Student: The surface to cover is on a rolling circle replication-associated protein from Sphingomonadaceae. It is formed by a helix near the start of the chain and by the chain's tail end, which lies beside it. Here are the target and the 69-residue minibinder we start from.
Target: MGYSRDSALQHSLRQWFKLADWQHPFAVTLTLRQSVTVNDGHLAAQVWLTETLASQNLRHFLNRLNRSIYGKASARFGKGVSCIPVLEGGGSKRLHYHAVIDCPRTDIAQEFPVLIAEHWRSTQWGYWQIDCQPDPDQNWINYITKYRDKPEYSDAIDWVNLRLP
Starting binder: DPDTVVFRVRRDGREVVVRIRPDELGEALRNFQKLFFGDPDVDLNELTPDEEAALTEFINLLIRIRAAR

Backbone model:
């Protein structure tokens, strides 16, 4: 039954997001390259994006972003921005992320969209098309966390990269 | 911080213990994944009912910890 579910888990997650102590949250759409070309000097070959590669790329992006914001504290103390990442697409639809990413500092909030774009575009699979809007409401958060599991389209929380606020 | 909260749950006949520091809630879910599933890469969108219940109880505990701060 691939459709929106009102499970106890989904309810609890949405309650957590509603009660979260957000600092400066942004609604972010991150697009991904669908293939990259690898050239070994003799043969050009394409590597196609998978959900695993997308999730690894998001982890790399978050590591870069966290290092730029927290410096060495990101590695030494595990400091990082809060992030609710949802991977969407599949089938005939291009894979992409919708995410809430919380800026932890008022003094950089106006620059945060630029920081996101720069670090995302510097990753292997990050594409140039990015949208970043401040202050998503709860309806938007509920919408992107709506579970869908159909043969030609799905969305699912990227739990490996989730950092609860 | 002496206010560490302990979450205890059984899986496959063994007890899993997750320690939660109220000032480190951002890491709590990742720690739960590692300790309860043994693998942080498990697909939490395809859980058995017992696994879903355990995760739900864990998240509800995090909500209560935050509310108490």
């Amino acid at each position: 039954m691939g459709y929106s579910r009102d499970s106890a888990l989904q309810h609890s997650l949405r309650q957590w997001f509603k009660l979260a102590d957000w600092q400066h949250p942004f609604a972010v759409t991150l697009t991904l390259r669908q293939s990259v070309t690898v050239n070994d000097g003799h043969l050009a070959a394409q590597v196609w994006l998978t959900e695993t590669l997308a999730s690894q790329n998001l982890r790399h992006f978050l590591n870069r972003l966290n290092r730029s914001i927290y410096g060495k504290a990101s590695a030494r103390f595990g400091k990082g921005v809060s992030c609710i990442p949802v991977l969407e697409g599949g089938g005939s639809k291009r894979l992409h992320y919708h995410a809430v990413i919380d800026c932890p500092r008022t003094d950089i909030a106006q620059e945060f969209p630029v920081l996101i774009a720069e670090h995302w575009r510097s990753t292997q699979w990050g594409y140039w098309q990015i949208d970043c809007q401040p202050d998503p409401d709860q309806n938007w958060i509920n919408y992107i966390t709506k579970y869908r599991d159909k043969p030609e389209y799905s969305d699912a929380i990227d739990w490996v990269n989730l950092r609860l606020p | 911080d002496p206010d560490t909260v302990v979450f205890r749950v059984r899986r496959d006949g063994r007890e899993v213990v997750v320690r939660i520091r109220p000032d480190e809630l951002g890491e709590a879910l990742r720690n739960f994944q590692k300790l309860f599933f043994g693998d942080p890469d498990v697909d939490l969108n395809e859980l058995t009912p017992d696994e879903e219940a355990a995760l739900t109880e864990f998240i509800n505990l995090l909500i209560r910890i935050r509310a108490a701060r």
What does this surface offer, and how does the binder meet it?

Tutor: Much of it is greasy. The target's Trp16 and Trp159 are the broad aromatic features, with Leu9, Leu13 and Val160 around them. Ser12 adds a polar spot, the backbone near Ile157 and Pro165 can hydrogen bond, and Arg59 and Arg163 bring positive charge. The binder answers with two helices and the loop between them. In its first helix, Leu25 rests on Trp16, Leu29 on Trp159, and Glu27 pairs with Arg163. In the loop, Leu44 covers Trp159, while Asn45 hydrogen bonds to Trp159 and to the backbone of Ile157. The second helix sets Glu52, Leu55 and Thr56 against Leu9, Asn60 against Ser12, and Leu62, Ile63 and Arg66 against Trp16.

All of this is computed, not measured: the poses come from a structure prediction model, and each variant's change in binding is read from how that model rates its interface. Each trial starts from the best design so far, the template, and a variant replaces it only by ranking better.

Student: Trial 1 makes one mutation, Asn60 to Thr, in the second helix. Asn60 hydrogen bonds to the target's Ser12. What happens?

Tutor: This mutation is expected to reduce affinity, so the template stays. The hydrogen bond to Ser12 disappears, and Thr60 only grazes that serine. Threonine is also polar but smaller, so it may simply not reach as well.

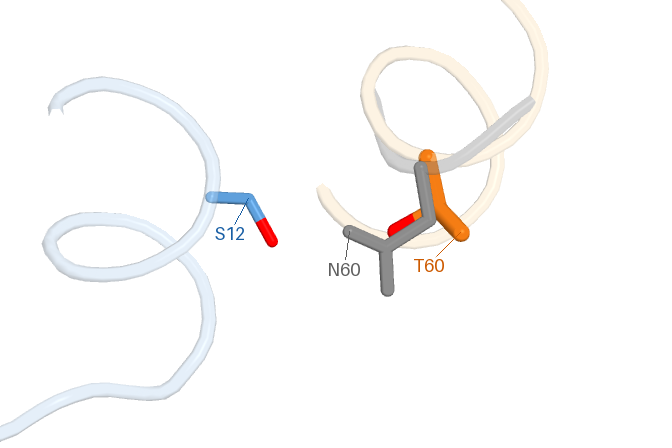
Close-up of Asn60 to Thr with the target's Ser12; the old side chain is gray, the new one orange and the target blue. These views use one predicted model apiece and draw its polar contacts as dashes; the description keeps to bonds found in a majority of the models.

Student: Trial 2 combines three mutations: Leu25 to Met in the first helix, Leu44 to Trp in the loop and Leu62 to Met in the second helix. All three leucines lie on the target's tryptophans. How does the set do?

Tutor: It ranks worse than the template, which is kept. Trp44 still covers Trp159 and Met62 still covers Trp16, but Met25 has only loose contact with Trp16, Leu164 and Pro165. Elsewhere, Asn45 loses its hydrogen bond to the backbone of Ile157. Arg66 gives up its packing against Trp16 and gains a hydrogen bond to the backbone of Leu19. The weaker hold at 25 and 45 may matter, but the trial cannot say which mutation is responsible.

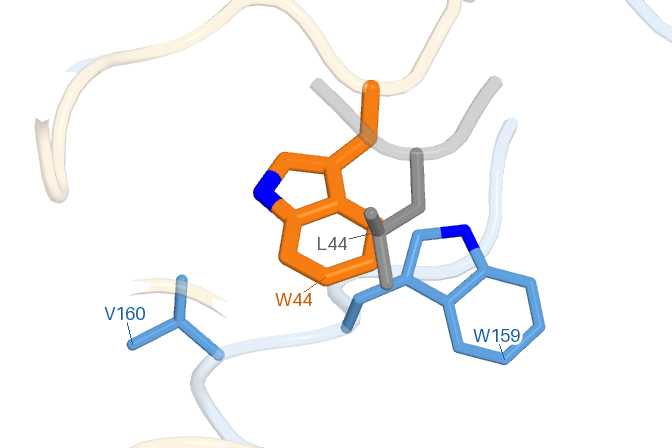
Close-up of Leu44 to Trp, with the target's Trp159 and Val160.

Student: Trial 3 pairs Glu52 to Gln with Asn60 to Met, both in the second helix. Glu52 sits against the target's Leu9, and Asn60 holds Ser12. What is predicted?

Tutor: A large negative effect, and the template is unchanged. The model finds no placement it trusts, so no new contacts can be read. Methionine cannot replace asparagine's hydrogen bond to Ser12, which may contribute, though the pair leaves the blame shared.

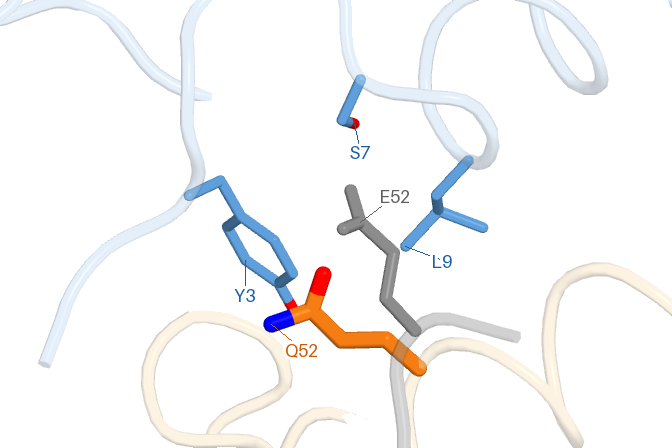
Close-up of Glu52 to Gln, with the target's Tyr3, Ser7 and Leu9.

Student: In trial 4, Arg66 to Tyr stands alone, near the end of the second helix. The arginine lies along Trp16 and hydrogen bonds to the backbone of the target's Pro165. Can an aromatic ring take over?

Tutor: The variant ranks worse, so Arg66 remains. Its pose is too uncertain to show where Tyr66 goes. One plausible reason is that tyrosine lacks arginine's charge and has less capacity for hydrogen bonding.

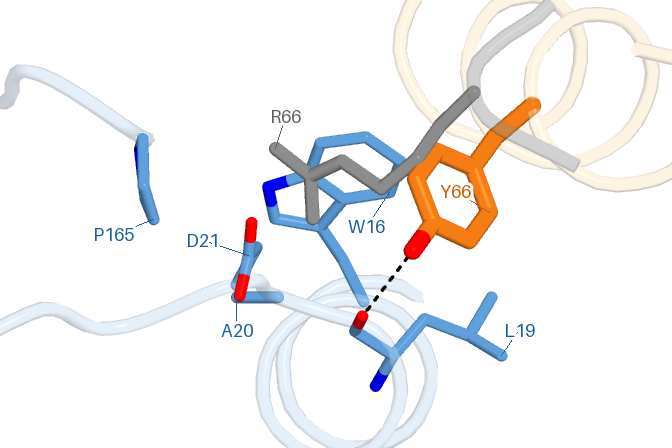
Close-up of Arg66 to Tyr, with the target's Trp16, Leu19, Ala20, Asp21 and Pro165.

Student: Trial 5 changes Leu44 to Val and Leu47 to Lys in the loop, and Leu62 to Ala in the second helix. Leu47 has only slight contact with Leu9 on the target. What follows?

Tutor: The predicted effect is negative, and the template holds. Val44 touches Trp159 and its neighbors only lightly, whereas Lys47 now lies against Trp159 and Ala62 keeps contact with Trp16. Arg30 gains packing on Arg163, but Asn45 loses the backbone of Ile157. Smaller side chains at 44 and 62 probably cover less of the greasy surface, though the three mutations cannot be separated.

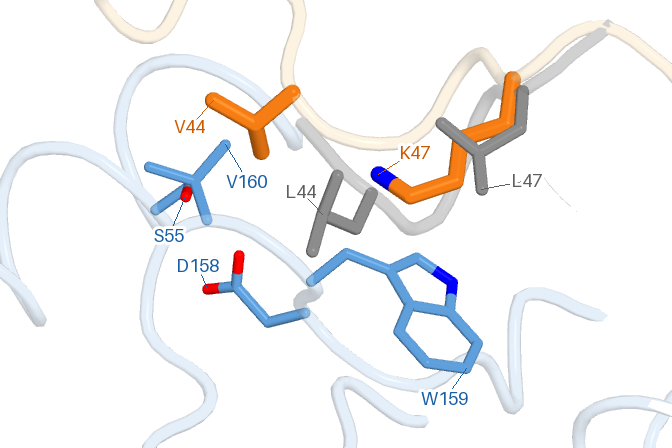
Close-up of Leu44 to Val and Leu47 to Lys, the old binder laid onto the new pose, with the target's Ser55, Asp158, Trp159 and Val160.

Student: Trial 6 returns to two of those positions with Leu44 to Ile and Leu62 to Ile. Leucine and isoleucine are equally greasy and equal in size. Does the swap matter?

Tutor: It ranks far worse, and both leucines stay. The model no longer gives a dependable pose, so the contacts offer no explanation. Since greasiness and size are matched, the difference in side-chain shape is a possible cause.

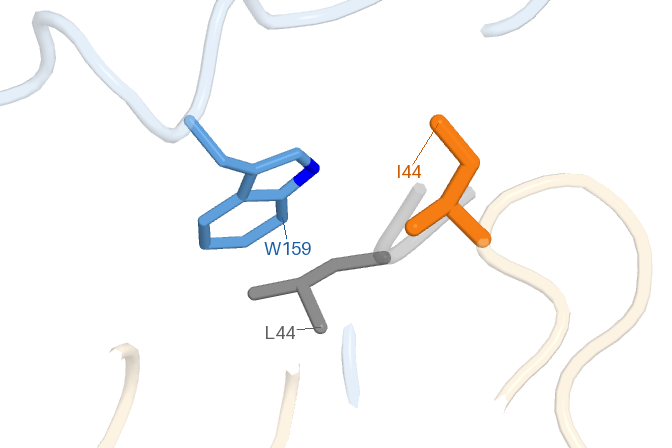
Close-up of Leu44 to Ile, the variant laid onto the earlier design's pose, with the target's Trp159.

Student: Trial 7 is Phe36 to Tyr, in the first helix. Phe36 has no steady contact with the target. What can this do?

Tutor: It is expected to enhance affinity by a large margin, and Tyr36 is carried into the new template. Yet Tyr36 makes no steady target contact either. The one listed gain is Leu25 settling against Pro165, which hardly accounts for so large a change. The reason remains open.

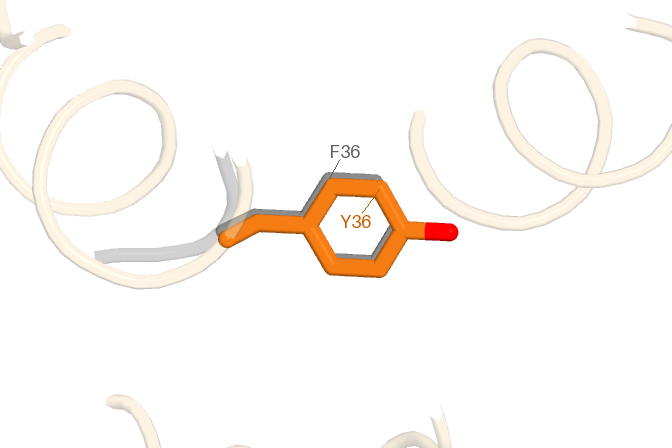
Close-up of Phe36 to Tyr, where no target residue is close enough to be drawn.

Student: Trial 8 applies three mutations to that template: Glu27 to Leu, Thr56 to Lys and Ile63 to Val. Glu27 pairs with the target's Arg163, Thr56 sits on Ala8 and Leu9, and Ile63 lies on Gln15 and Trp16. The verdict?

Tutor: Far worse, with no reliable pose to inspect; the template is retained. Lys56 would bring a charge to a greasy spot and Leu27 would remove the partner of Arg163. Either could hurt, but nothing here isolates them.

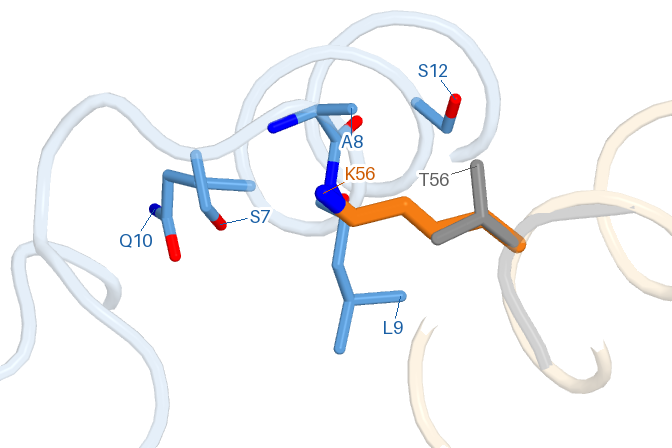
Close-up of Thr56 to Lys, the variant laid onto the earlier design's pose, with the target's Ser7, Ala8, Leu9, Gln10 and Ser12.

Student: Trial 9 sets Arg21 to Asp, in a loop, beside Gly26 to Asp, in the first helix. Arg21 has no steady target contact, while Gly26 comes close to Arg163 and Leu164. Does added negative charge suit this side?

Tutor: Predicted affinity falls sharply, so neither mutation is kept. Oddly, Asp26 gains packing on Arg163 and a hydrogen bond to the backbone of Leu164, while Leu25 loses Pro165. Those gains look favorable on paper, so the contacts don't explain the size of the drop.

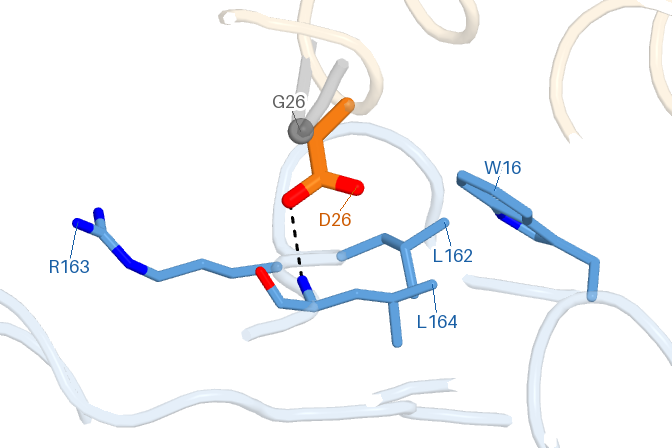
Close-up of Gly26 to Asp, the old binder laid onto the new pose, with the target's Trp16, Leu162, Arg163 and Leu164.

Student: Trial 10 exchanges characters in the first helix: Leu25 to Gln and Gln33 to Leu. Leu25 rests on Pro165, and Gln33 lightly meets Trp159. What is the result?

Tutor: Essentially no change, so the template stands. The binder shifts: Gln25 hydrogen bonds to Trp16, Leu33 packs against Trp159, and Arg30 reaches the backbone of Trp159. In exchange, Glu27 loses Arg163 and Asn45 loses both its hydrogen bonds. The gains and losses may roughly cancel.

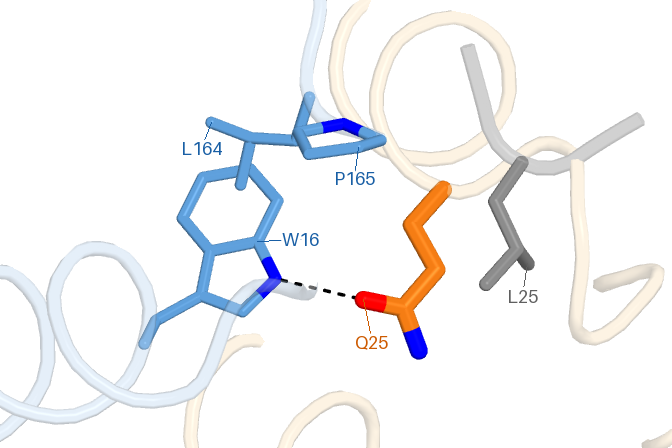
Close-up of Leu25 to Gln, with the target's Trp16, Leu164 and Pro165.

Student: Trial 11 joins Leu25 to Met with Glu52 to Asp and Ile59 to Met. Ile59 sits on Ser12, Leu13 and Trp16. How does this trio rank?

Tutor: Far worse than the template, which is unchanged. Met25 moves onto Trp16 and Met59 still covers Leu13 and Trp16, but Asp52 only skims Leu9. Aspartate is shorter than glutamate, which may explain that local loss. Several contacts are gained elsewhere, so the overall fall is not clearly explained.

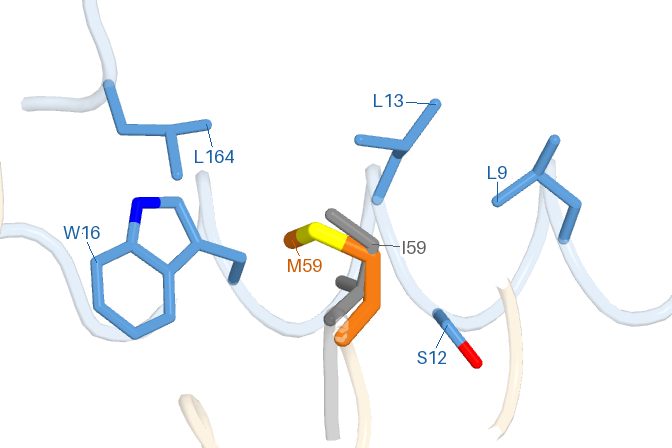
Close-up of Ile59 to Met, with the target's Leu9, Ser12, Leu13, Trp16 and Leu164.

Student: Trial 12 tests Leu29 to Ile alone. Leu29 covers the target's Trp159 from the first helix. Is this a harmless exchange?

Tutor: No, the predicted effect is strongly negative, and Leu29 stays. The pose moves, leaving Ile29 on Leu164 instead of Trp159, and Asn45 loses its hydrogen bonds to Trp159 and the backbone of Ile157. Losing cover over that large aromatic surface is a likely contributor.

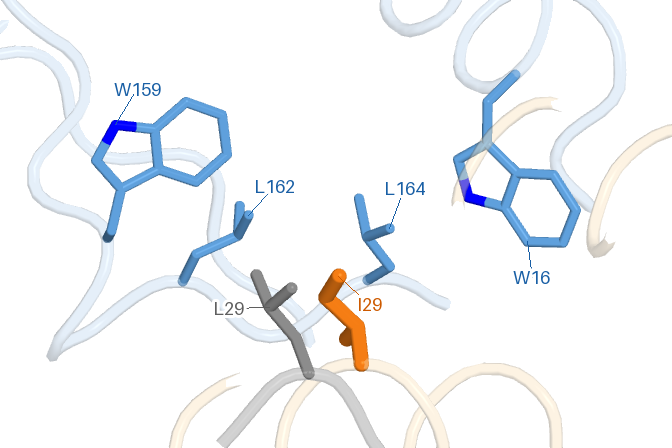
Close-up of Leu29 to Ile, with the target's Trp16, Trp159, Leu162 and Leu164.

Student: Trial 13 is Gly26 to Met, where the glycine passes close to Arg163 and Leu164. Does a long greasy side chain find a use there?

Tutor: The variant ranks far worse, and Gly26 is kept. No trustworthy pose emerges. Glycine has no bulk, so a large side chain may crowd this close approach.

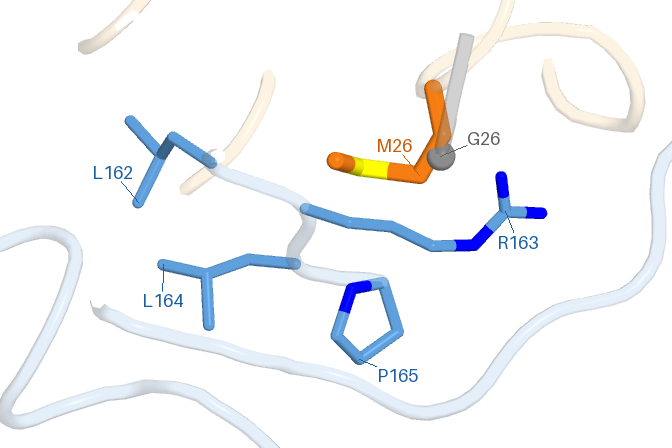
Close-up of Gly26 to Met, the variant laid onto the earlier design's pose, with the target's Leu162, Arg163, Leu164 and Pro165.

Student: Trial 14 brings together Leu25 to Gln, Leu29 to Ile and Thr56 to Val. What does the combination do?

Tutor: It is expected to enhance affinity, and all three mutations join Tyr36 in the new template. In a shifted pose, Gln25 hydrogen bonds to Trp16, Ile29 spans Trp16 and Trp159, and Val56 stays on Ala8 and Leu9. Arg30 now hydrogen bonds to the backbone of Trp159 and Leu162. Glu27's salt bridge and Asn45's hydrogen bonds are lost, so the new contacts may more than compensate. Ile29 did badly alone, so its value seems to depend on its companions.

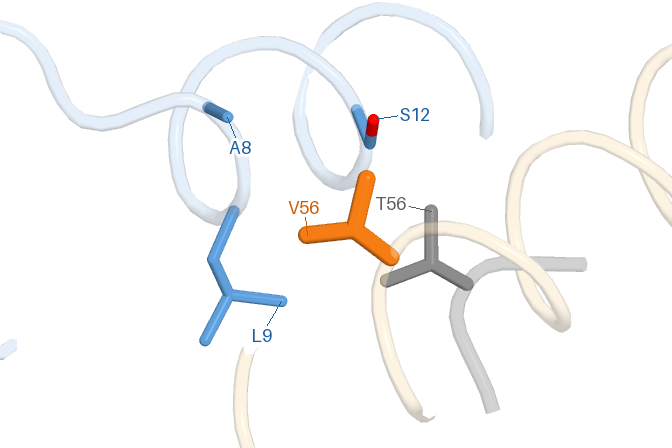
Close-up of Thr56 to Val, with the target's Ala8, Leu9 and Ser12.

Student: Trial 15 isolates Glu52 to Gln on this template. Glu52 still sits against Leu9. Is its charge needed?

Tutor: The variant ranks worse, so Glu52 remains. Gln52 actually gains hydrogen bonds to the backbone of Ser4 and Arg5 and keeps Leu9. Meanwhile, Arg30 leaves Trp159 and ends up near the like-charged Arg59, and Gln33 also loses Trp159. That loss around Trp159 may outweigh the local gain.

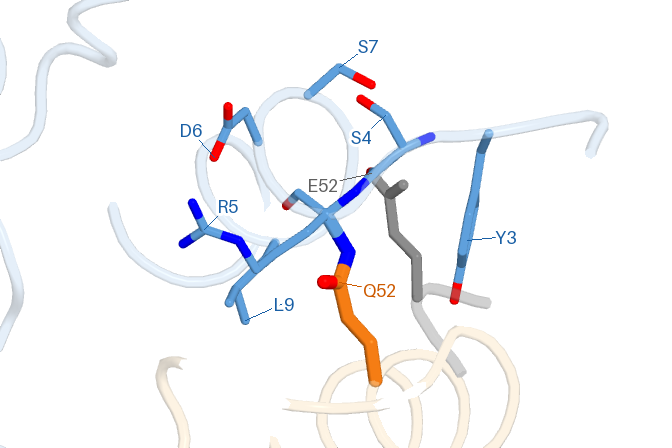
Close-up of Glu52 to Gln, with the target's Tyr3, Ser4, Arg5, Asp6, Ser7 and Leu9.

Student: Trial 16 pairs Gln33 to Leu with Ala67 to Lys. Gln33 packs on Trp159; Ala67, near the end of the second helix, has no steady target contact. What is predicted?

Tutor: The pair ranks better, and both mutations enter the template. Leu33 stays on Trp159, a natural greasy match, and Lys67 brushes Leu19. Arg66 now packs on Leu19 and Ala20 and hydrogen bonds to the backbone of Pro165, while Val42's backbone loses its hydrogen bond to Trp159. Credit belongs to the pair.

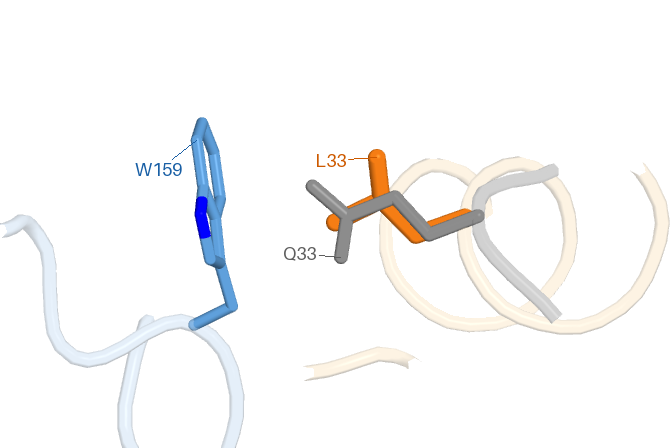
Close-up of Gln33 to Leu, with the target's Trp159.

Student: That was the last trial. Which design is the overall best?

Tutor: The template from trial 16, which carries Gln25, Ile29, Leu33, Tyr36, Val56 and Lys67. It ranks far better than the starting design, and its modelled interface is confident.
Final binder: DPDTVVFRVRRDGREVVVRIRPDEQGEAIRNFLKLYFGDPDVDLNELTPDEEAALVEFINLLIRIRKAR

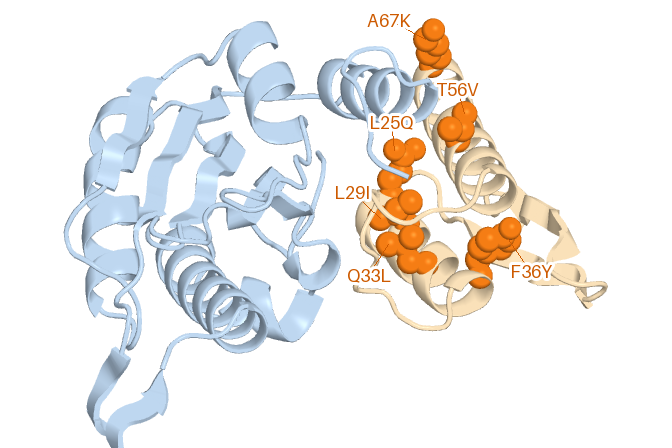
The whole final complex, target pale blue and binder pale orange, with the side chains that differ from the start as orange spheres.

Student: So what does this target want from a binder?

Tutor: The predictions favor greasy cover over the target's Trp16, Trp159 and Leu9, framed by a few well-placed polar groups. Leucine suits 44 and 62, since every set replacing either one ranks worse, though always in company. Leu55, Ile59 and Ile63 complete the greasy face; 55 was never varied, and 59 and 63 changed only within losing sets. Leu33 and Val56 fit in winning combinations.

Among polar positions, Asn60 should stay to hold Ser12, Arg66 to reach the backbone of Pro165, and Glu52 beside Leu9. Gln25 can hydrogen bond to Trp16, but was tested only with partners. Arg30 serves the backbone around Trp159 to Leu162, although it was never mutated. Glu27's salt bridge looks dispensable, since designs without it rank as well or better.

Avoid side chains at Gly26: methionine fails alone, and aspartate fails alongside another mutation. Be wary of Ile29 without its companions, and of lysine at 56, though that was seen only in a losing set. Finally, keep Tyr36, whose large predicted benefit comes with no target contact to explain it.